# Designing a helical minibinder against a starvation-inducible DNA-binding protein

The target is a starvation-inducible DNA-binding protein from Bacillaceae. The site is mostly helical, with a short loop running through it and a few hydrophobic side chains scattered among many charged ones.

Target sequence: MSTEQRAKDVAELELQVNRQLSNLHVLYIKLHHYHWYVKGPHFFSLHEKFEDMYDSTKNHIDEIAEHMLAIKMKPCASMDEFMRNATIKEASGHEAADEMVETISDDLFAIGEESKQLIESLEEHQEFAIADVFHAMLEEYKKDDWMLRAYLNKE

The binder has 93 residues and meets the site with helix 1 and helix 2.

Starting binder: DEIEEIEEEHEEEQKELLKEFNEDYYQAKDKAYRKYKEERERNPDESAKARRKRLRRFIRSANKAFEANLKKFVKKMKKADEKAEEKIEEAKQ

Co-folded model of the target and the binder:
């Protein structure tokens, strides 16, 4: 593979990784919003779960950004970029507790579906370290989604 | 010097191409999301399985828009790179 082709491949991968990094920032903000505003009979468990998830999401953001820098990619770093690149949406500000949980579950599903193809692309270009970060993140989010779906009494 | 000016112009062109990609992708993705939202609201009693199938259709649509815009971006970036390389070569003579 030529040097020019490798540079183009890195640019293409950079855009794909930044889309997921942007999703994680939107998710991080949304989890904070839900942590602060959740009400109802399950307040204590949801309040704690949303906090646990934004703590882990922060770690995923840091790991992805660090690995991007190590391979000469530029992490996007502005709120405008996150909102433009992300597939998932901000909180509406009007979600009830069950809707909050359902929204997060849908977000994890979307991130999972998008990241599966990204992992394949990263591995095809021998970027195994950052691909492993995504693998570990998706395994953790799969467990989180199972818990959220159990809360919603869904399969 | 002249080479530095060519490199600065090239960087500005790259930034403008990235902005164009983001704008085009965002508009296509937002259109697909609005359609997904409208269909979900029209079917409030659908099963969880049906809801996830609908979400997967939206994700595929957003991915298709991303890939189409990525192809345009890469092609335009290649032309910008070639233009800058030609200008640098001419400046060295």
């Amino acid at each position: 593979m030529s040097t020019e082709q490798r540079a183009k491949d890195v640019a293409e991968l950079e855009l794909q990784v930044n889309r997921q990094l942007s999703n994680l920032h939107v998710l991080y903000i949304k989890l904070h919003h839900y942590h602060w505003y959740v009400k109802g009979p399950h307040f204590f468990s949801l309040h704690e779960k949303f906090e646990d998830m934004y703590d882990s999401t922060k770690n995923h953001i840091d790991e992805i950004a660090e690995h991007m820098l190590a391979i000469k990619m530029k992490p996007c770093a502005s709120m405008d970029e996150f909102m433009r690149n992300a597939t998932i949406k901000e909180a509406s500000g009007h979600e009830a507790a069950d809707e909050m949980v359902e929204t997060i579950s849908d977000d994890l599903f979307a991130i999972g579906e998008e990241s599966k193809q990204l992992i394949e692309s990263l591995e095809e270009h021998q970027e195994f370290a950052i691909a492993d970060v995504f693998h570990a993140m998706l395994e953790e989010y799969k467990k989180d989604d199972w818990m959220l779906r159990a809360y919603l009494n869904k399969e | 010097d002249e080479i530095e000016e060519i490199e600065e112009e090239h960087e500005e062109e790259q930034k403008e191409l990235l902005k164009e990609f983001n704008e085009d992708y965002y508009q296509a993705k937002d259109k697909a999301y609005r359609k997904y939202k409208e269909e979900r609201e029209r079917n409030p009693d659908e099963s969880a399985k049906a809801r996830r199938k609908r979400l997967r259709r939206f994700i595929r649509s957003a991915n298709k828009a991303f890939e189409a815009n990525l192809k345009k971006f890469v092609k335009k970036m290649k032309k910008a790179d070639e233009k800058a390389e030609e200008k640098i070569e001419e400046a060295k003579q």

All structures here are computed, and the outcomes rest on predictions rather than measured affinities. Each trial mutates the template, meaning the best design so far, and is compared with it.

## The target's acidic residues and their neighbors

Binding after R51K/L55M is predicted to be weaker. In the template's helix 2, R51 packs against target E102 and forms a salt bridge with it, while L55 rests on target D106 and F109. The variant cannot be placed confidently. Lysine's shorter reach or methionine's flexibility could be responsible, but the trial does not separate them.

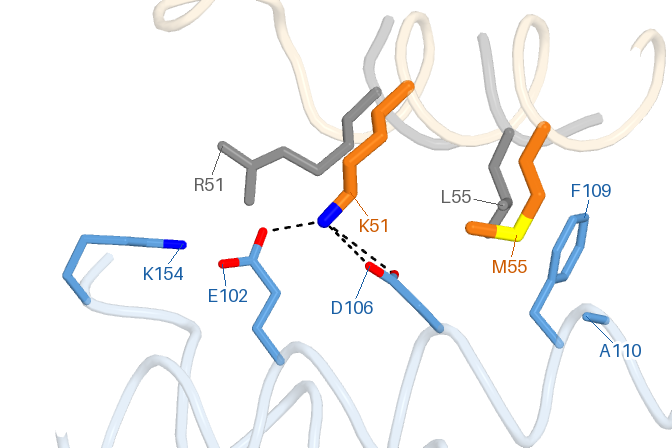
R51K/L55M near target E102, D106 and F109, with old side chains in gray, new ones in orange and target residues in blue. Dashes in these pictures mark polar contacts in a single prediction; the text counts only contacts that most of the models share.

What is modeled next is N22Q, and it appears to impair binding. Binder N22, in helix 1, only grazes target N85, and the longer amide yields no reliable pose. So light a contact does not explain the loss.

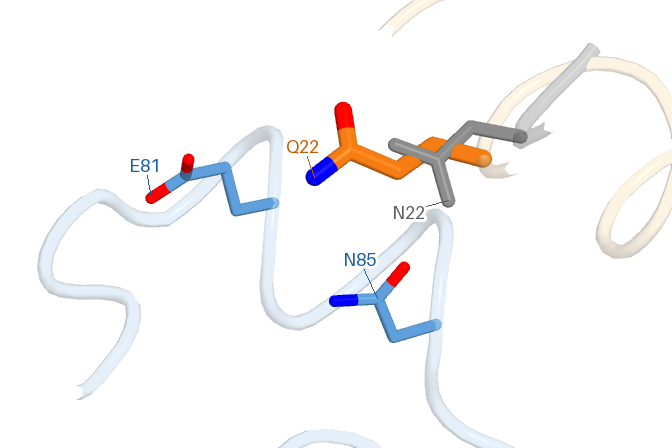
N22Q laid onto the template's pose, beside target E81 and N85.

Predicted binding with I59L worsens. Binder I59, in helix 2, packs on target F109 and A110, and the variant's placement is uncertain. Leucine has the same size but branches farther from the backbone, so shape may matter here as well as hydrophobicity.

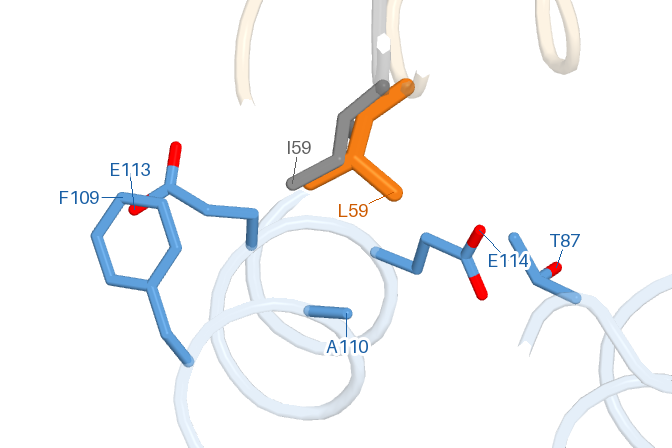
I59L near target F109, A110, E113 and E114.

Binding after V74Y is expected to be weaker. Binder V74 lies against target E12, farther along helix 2. No dependable pose emerges with tyrosine, whose ring may be too bulky for a spot that valine fills.

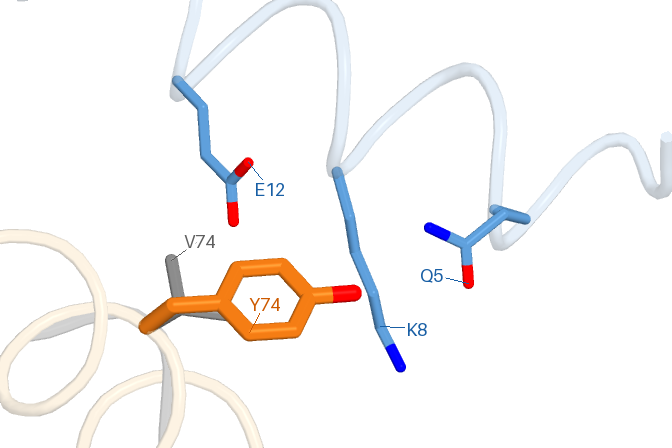
V74Y near target Q5, K8 and E12.

## The target's 84–89 segment and the helix bearing L15

What is modeled in this case is F58L, and it appears to impair binding severely. Binder F58, in helix 2, covers target T87 in the loop. The variant has no convincing pose, perhaps because leucine lacks the ring's broad, flat surface.

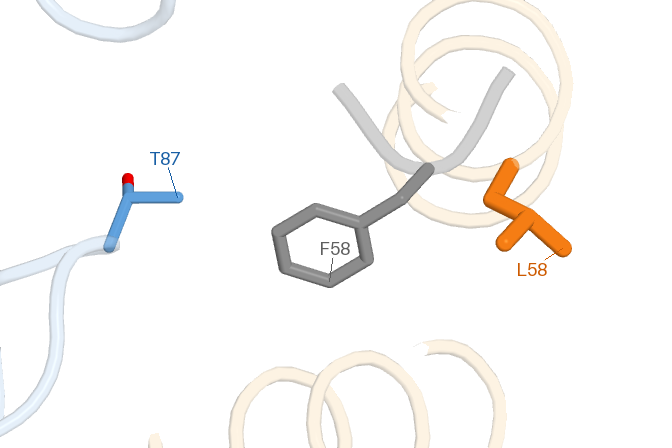
F58L laid onto the template's pose, beside target T87.

Predicted binding with K29R improves. Binder K29, in helix 1, hydrogen-bonds to the backbone of target R84 and A86 and packs on A86. Arginine keeps those hydrogen bonds and also reaches the backbone of target N85. Its fan of donors plausibly suits this run of carbonyls, despite the like charge of target K89 nearby. Elsewhere, binder Y26 gains a hydrogen bond to target N85 and binder L70 meets target Q16, while binder I59 leaves target F109. K29R joins the template.

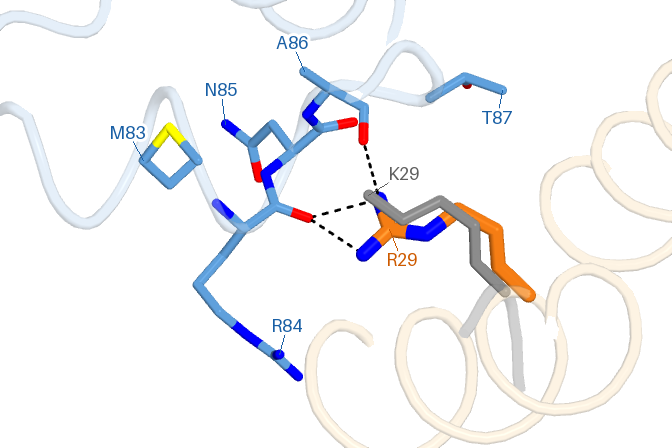
K29R beside target R84, N85, A86 and T87.

Binding after L18M is predicted to be much weaker. In the template, L18 of helix 1 packs on target L15. The variant gives no trustworthy pose, and flexible methionine may be a poor replacement for a compact leucine-to-leucine fit.

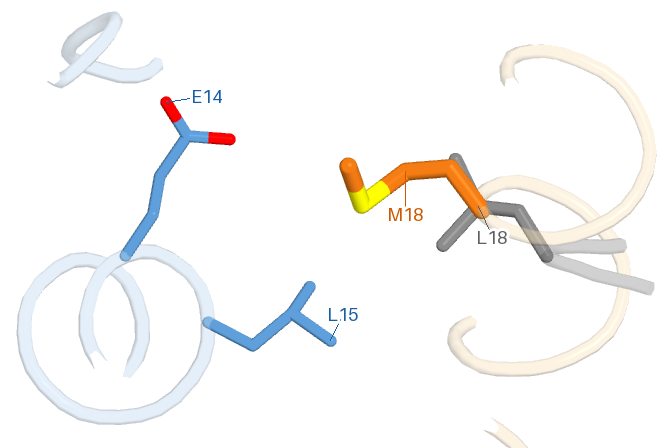
L18M beside target E14 and L15.

Here the model carries L55Q/F66W, which appears to impair binding greatly. Binder L55 contacts target D106 and F109, while binder F66, also in helix 2, spans target L15, Q16 and R19. The new arrangement is unresolved. A polar amide against F109 or an oversized ring against R19 could each be costly, so neither can be singled out.

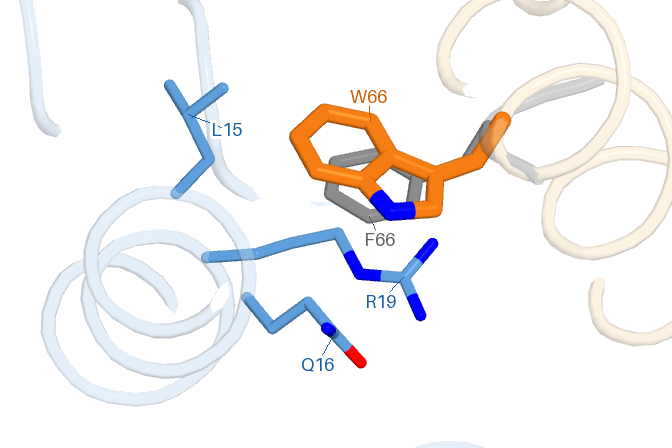
F66W laid onto the template's pose, beside target L15, Q16 and R19.

Predicted binding with F58M worsens sharply. Methionine replaces the binder's ring over target T87, and the complex is no longer modeled with confidence. Together with F58L, this suggests that the position needs an aromatic shape that neither aliphatic side chain supplies.

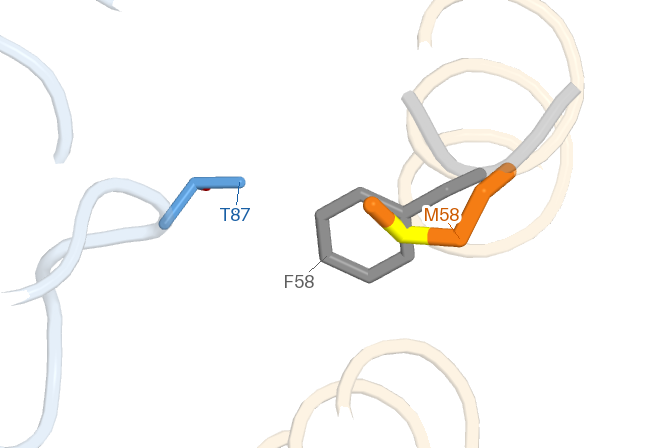
F58M laid onto the template's pose, beside target T87.

Binding after N63D is computed to be far weaker. Binder N63, in helix 2, hydrogen-bonds to target R19. An acid might seem a natural partner for arginine, but no reliable pose results. One possible reason is repulsion from nearby target E113 and E114, which a neutral amide avoids.

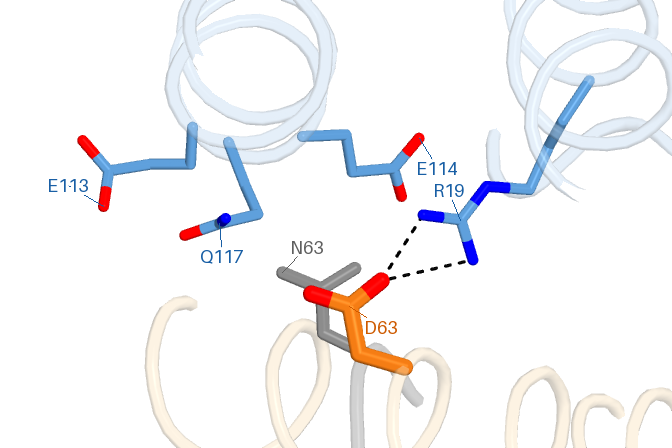
N63D near target R19, E113, E114 and Q117.

The modeled change is now F21L, and it appears to impair binding heavily. Binder F21, in helix 1, packs on target L15, as do binder L18, F66 and F73. The variant's position is uncertain, but a smaller side chain may leave a gap in this hydrophobic cluster.

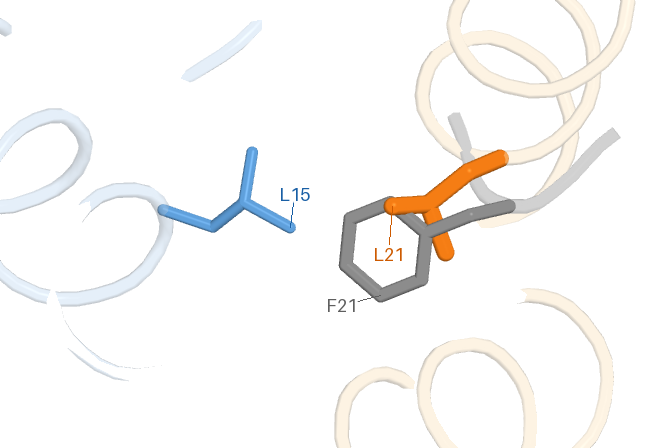
F21L beside target L15.

Predicted binding with Y25H worsens greatly. In this template, Y25 of helix 1 only brushes target R19, N85 and T87, although it hydrogen-bonds to R19 in the starting design. Histidine gives no firm pose. The light contacts explain little, though the shorter ring may be unable to span the space between these residues.

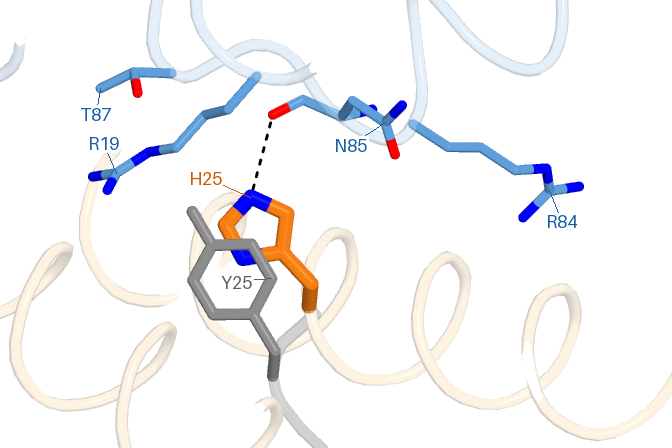
Y25H among target R19, R84, N85 and T87.

## The ends of helix 2 and the aromatics of helix 1

Binding after A48W/V74I is predicted to be stronger. Binder A48, near the start of helix 2, hardly reaches target K154, whereas tryptophan packs on target E102, R149, L152 and K154. The indole can cover both the leucine and the hydrocarbon stems of the charged residues. Binder I74 keeps valine's contact with target E12.

Binder E23 and D30 also gain salt bridges to target R84 and K89, respectively, and binder Y25 settles on target N85 as binder Y26 loses its hydrogen bond there. The new tryptophan contacts are a tempting explanation, but neither mutation is tested alone. Both enter the template.

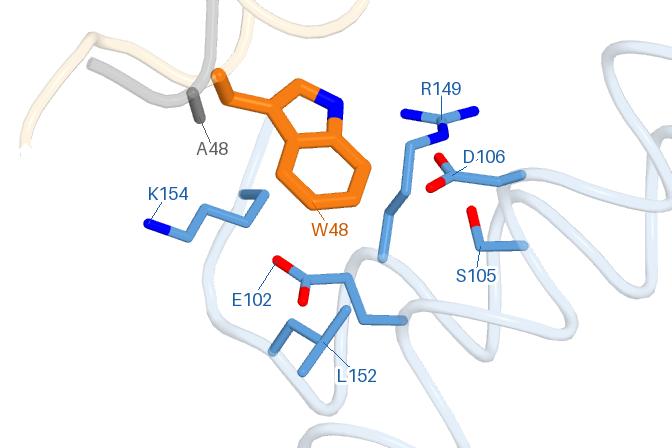
A48W near target E102, R149, L152 and K154.

What is modeled this time is Y25W, and it appears to impair binding severely. Binder Y25 now hydrogen-bonds to target R19 and packs on target N85, while the variant cannot be positioned reliably. Histidine and tryptophan both lack the hydroxyl, suggesting that tyrosine's size and polar tip matter more than simply having a ring.

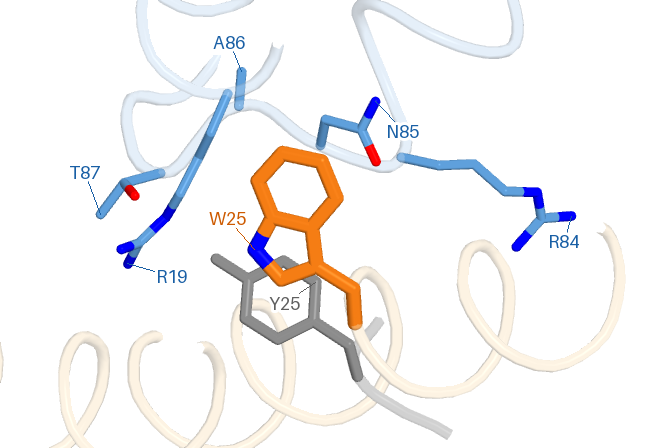
Y25W laid onto the template's pose, near target R19, N85 and T87.

Predicted binding with Y26Q worsens steeply. Binder Y26 packs on target R84, which glutamine scarcely touches. The salt bridges from binder E23 to target R84 and from binder D81 to target K8 disappear, as does binder Y25's packing on target N85. An aromatic face against the arginine probably helps steady this part of the interface.

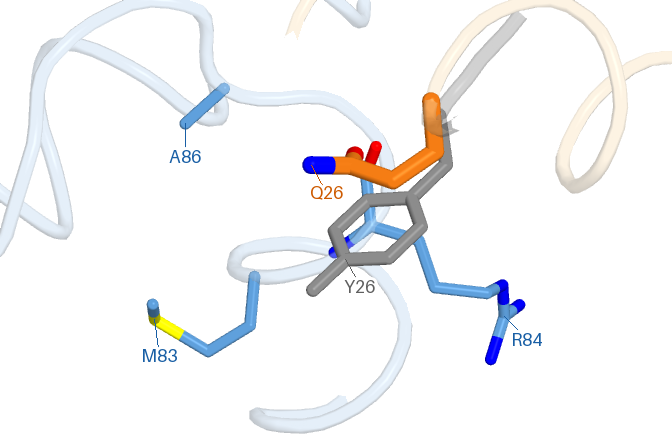
Y26Q beside target M83, R84 and A86.

Binding after K78L is predicted to be stronger. Binder K78, toward the far end of helix 2, packs on target K8. Leucine keeps that contact without the positive charge, which probably makes it a better neighbor for a lysine. Binder Y26 regains its hydrogen bond to target N85, and binder R56 and I59 pack on target E113 and E114, respectively. Binder R29 is no longer close to target K89, though the binder loses E23's salt bridge and Y25's packing on target N85. K78L is carried forward.

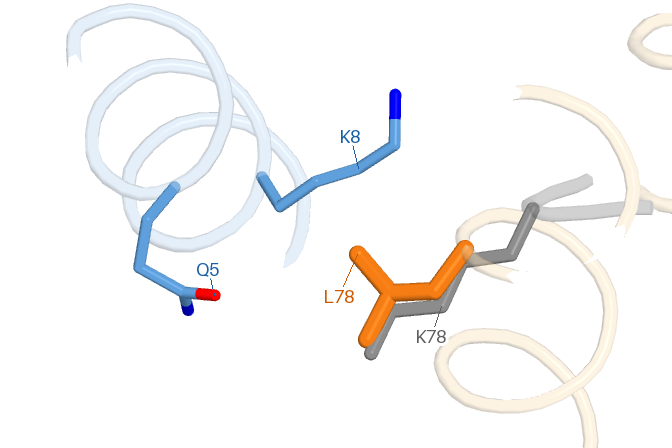
K78L beside target Q5 and K8.

## What this target wants from a binder

The best design carries K29R/A48W/V74I/K78L. It has a confidently modeled interface and is predicted to bind far better than the starting design.

Best binder: DEIEEIEEEHEEEQKELLKEFNEDYYQARDKAYRKYKEERERNPDESWKARRKRLRRFIRSANKAFEANLKKFIKKMLKADEKAEEKIEEAKQ

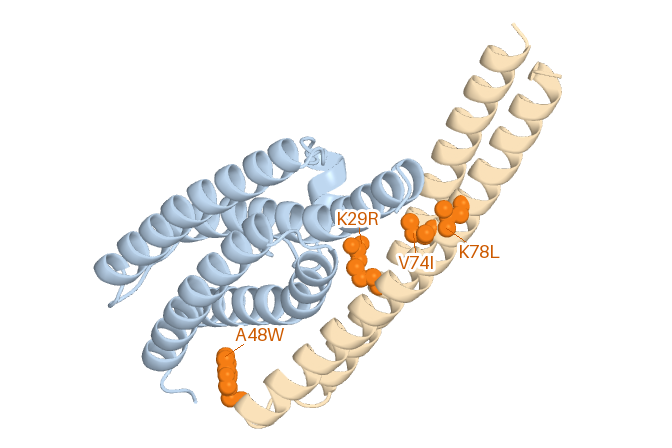
The whole complex, with the target in pale blue, the binder in pale orange and side chains that differ from the start as orange spheres.

The predictions favor a hydrophobic cluster of binder L18, F21, F66 and F73 around target L15, with neutral N63 and the hydroxyl-bearing Y25 facing target R19. Along the target's 84–89 segment, they favor aromatic rings at binder positions 26 and 58, and an arginine at 29 to bond with the backbone.

On helix 2, they favor isoleucine at 59 and uncharged leucine at 78, opposite target K8. The best design also uses R51, R52 and R56 for salt bridges to the target's acidic residues, and L55 against target F109. Its large W48 and modestly sized I74 are supported only as a pair.

The predictions argue against replacing the binder's rings at 21, 26 and 58 with smaller, nonaromatic side chains, exchanging Y25 for histidine or tryptophan, placing an acid at 63, or putting a bulky ring at 74. Even conservative mutations such as L18M, N22Q and I59L lower predicted binding, so similar chemistry is no guarantee of a similar fit.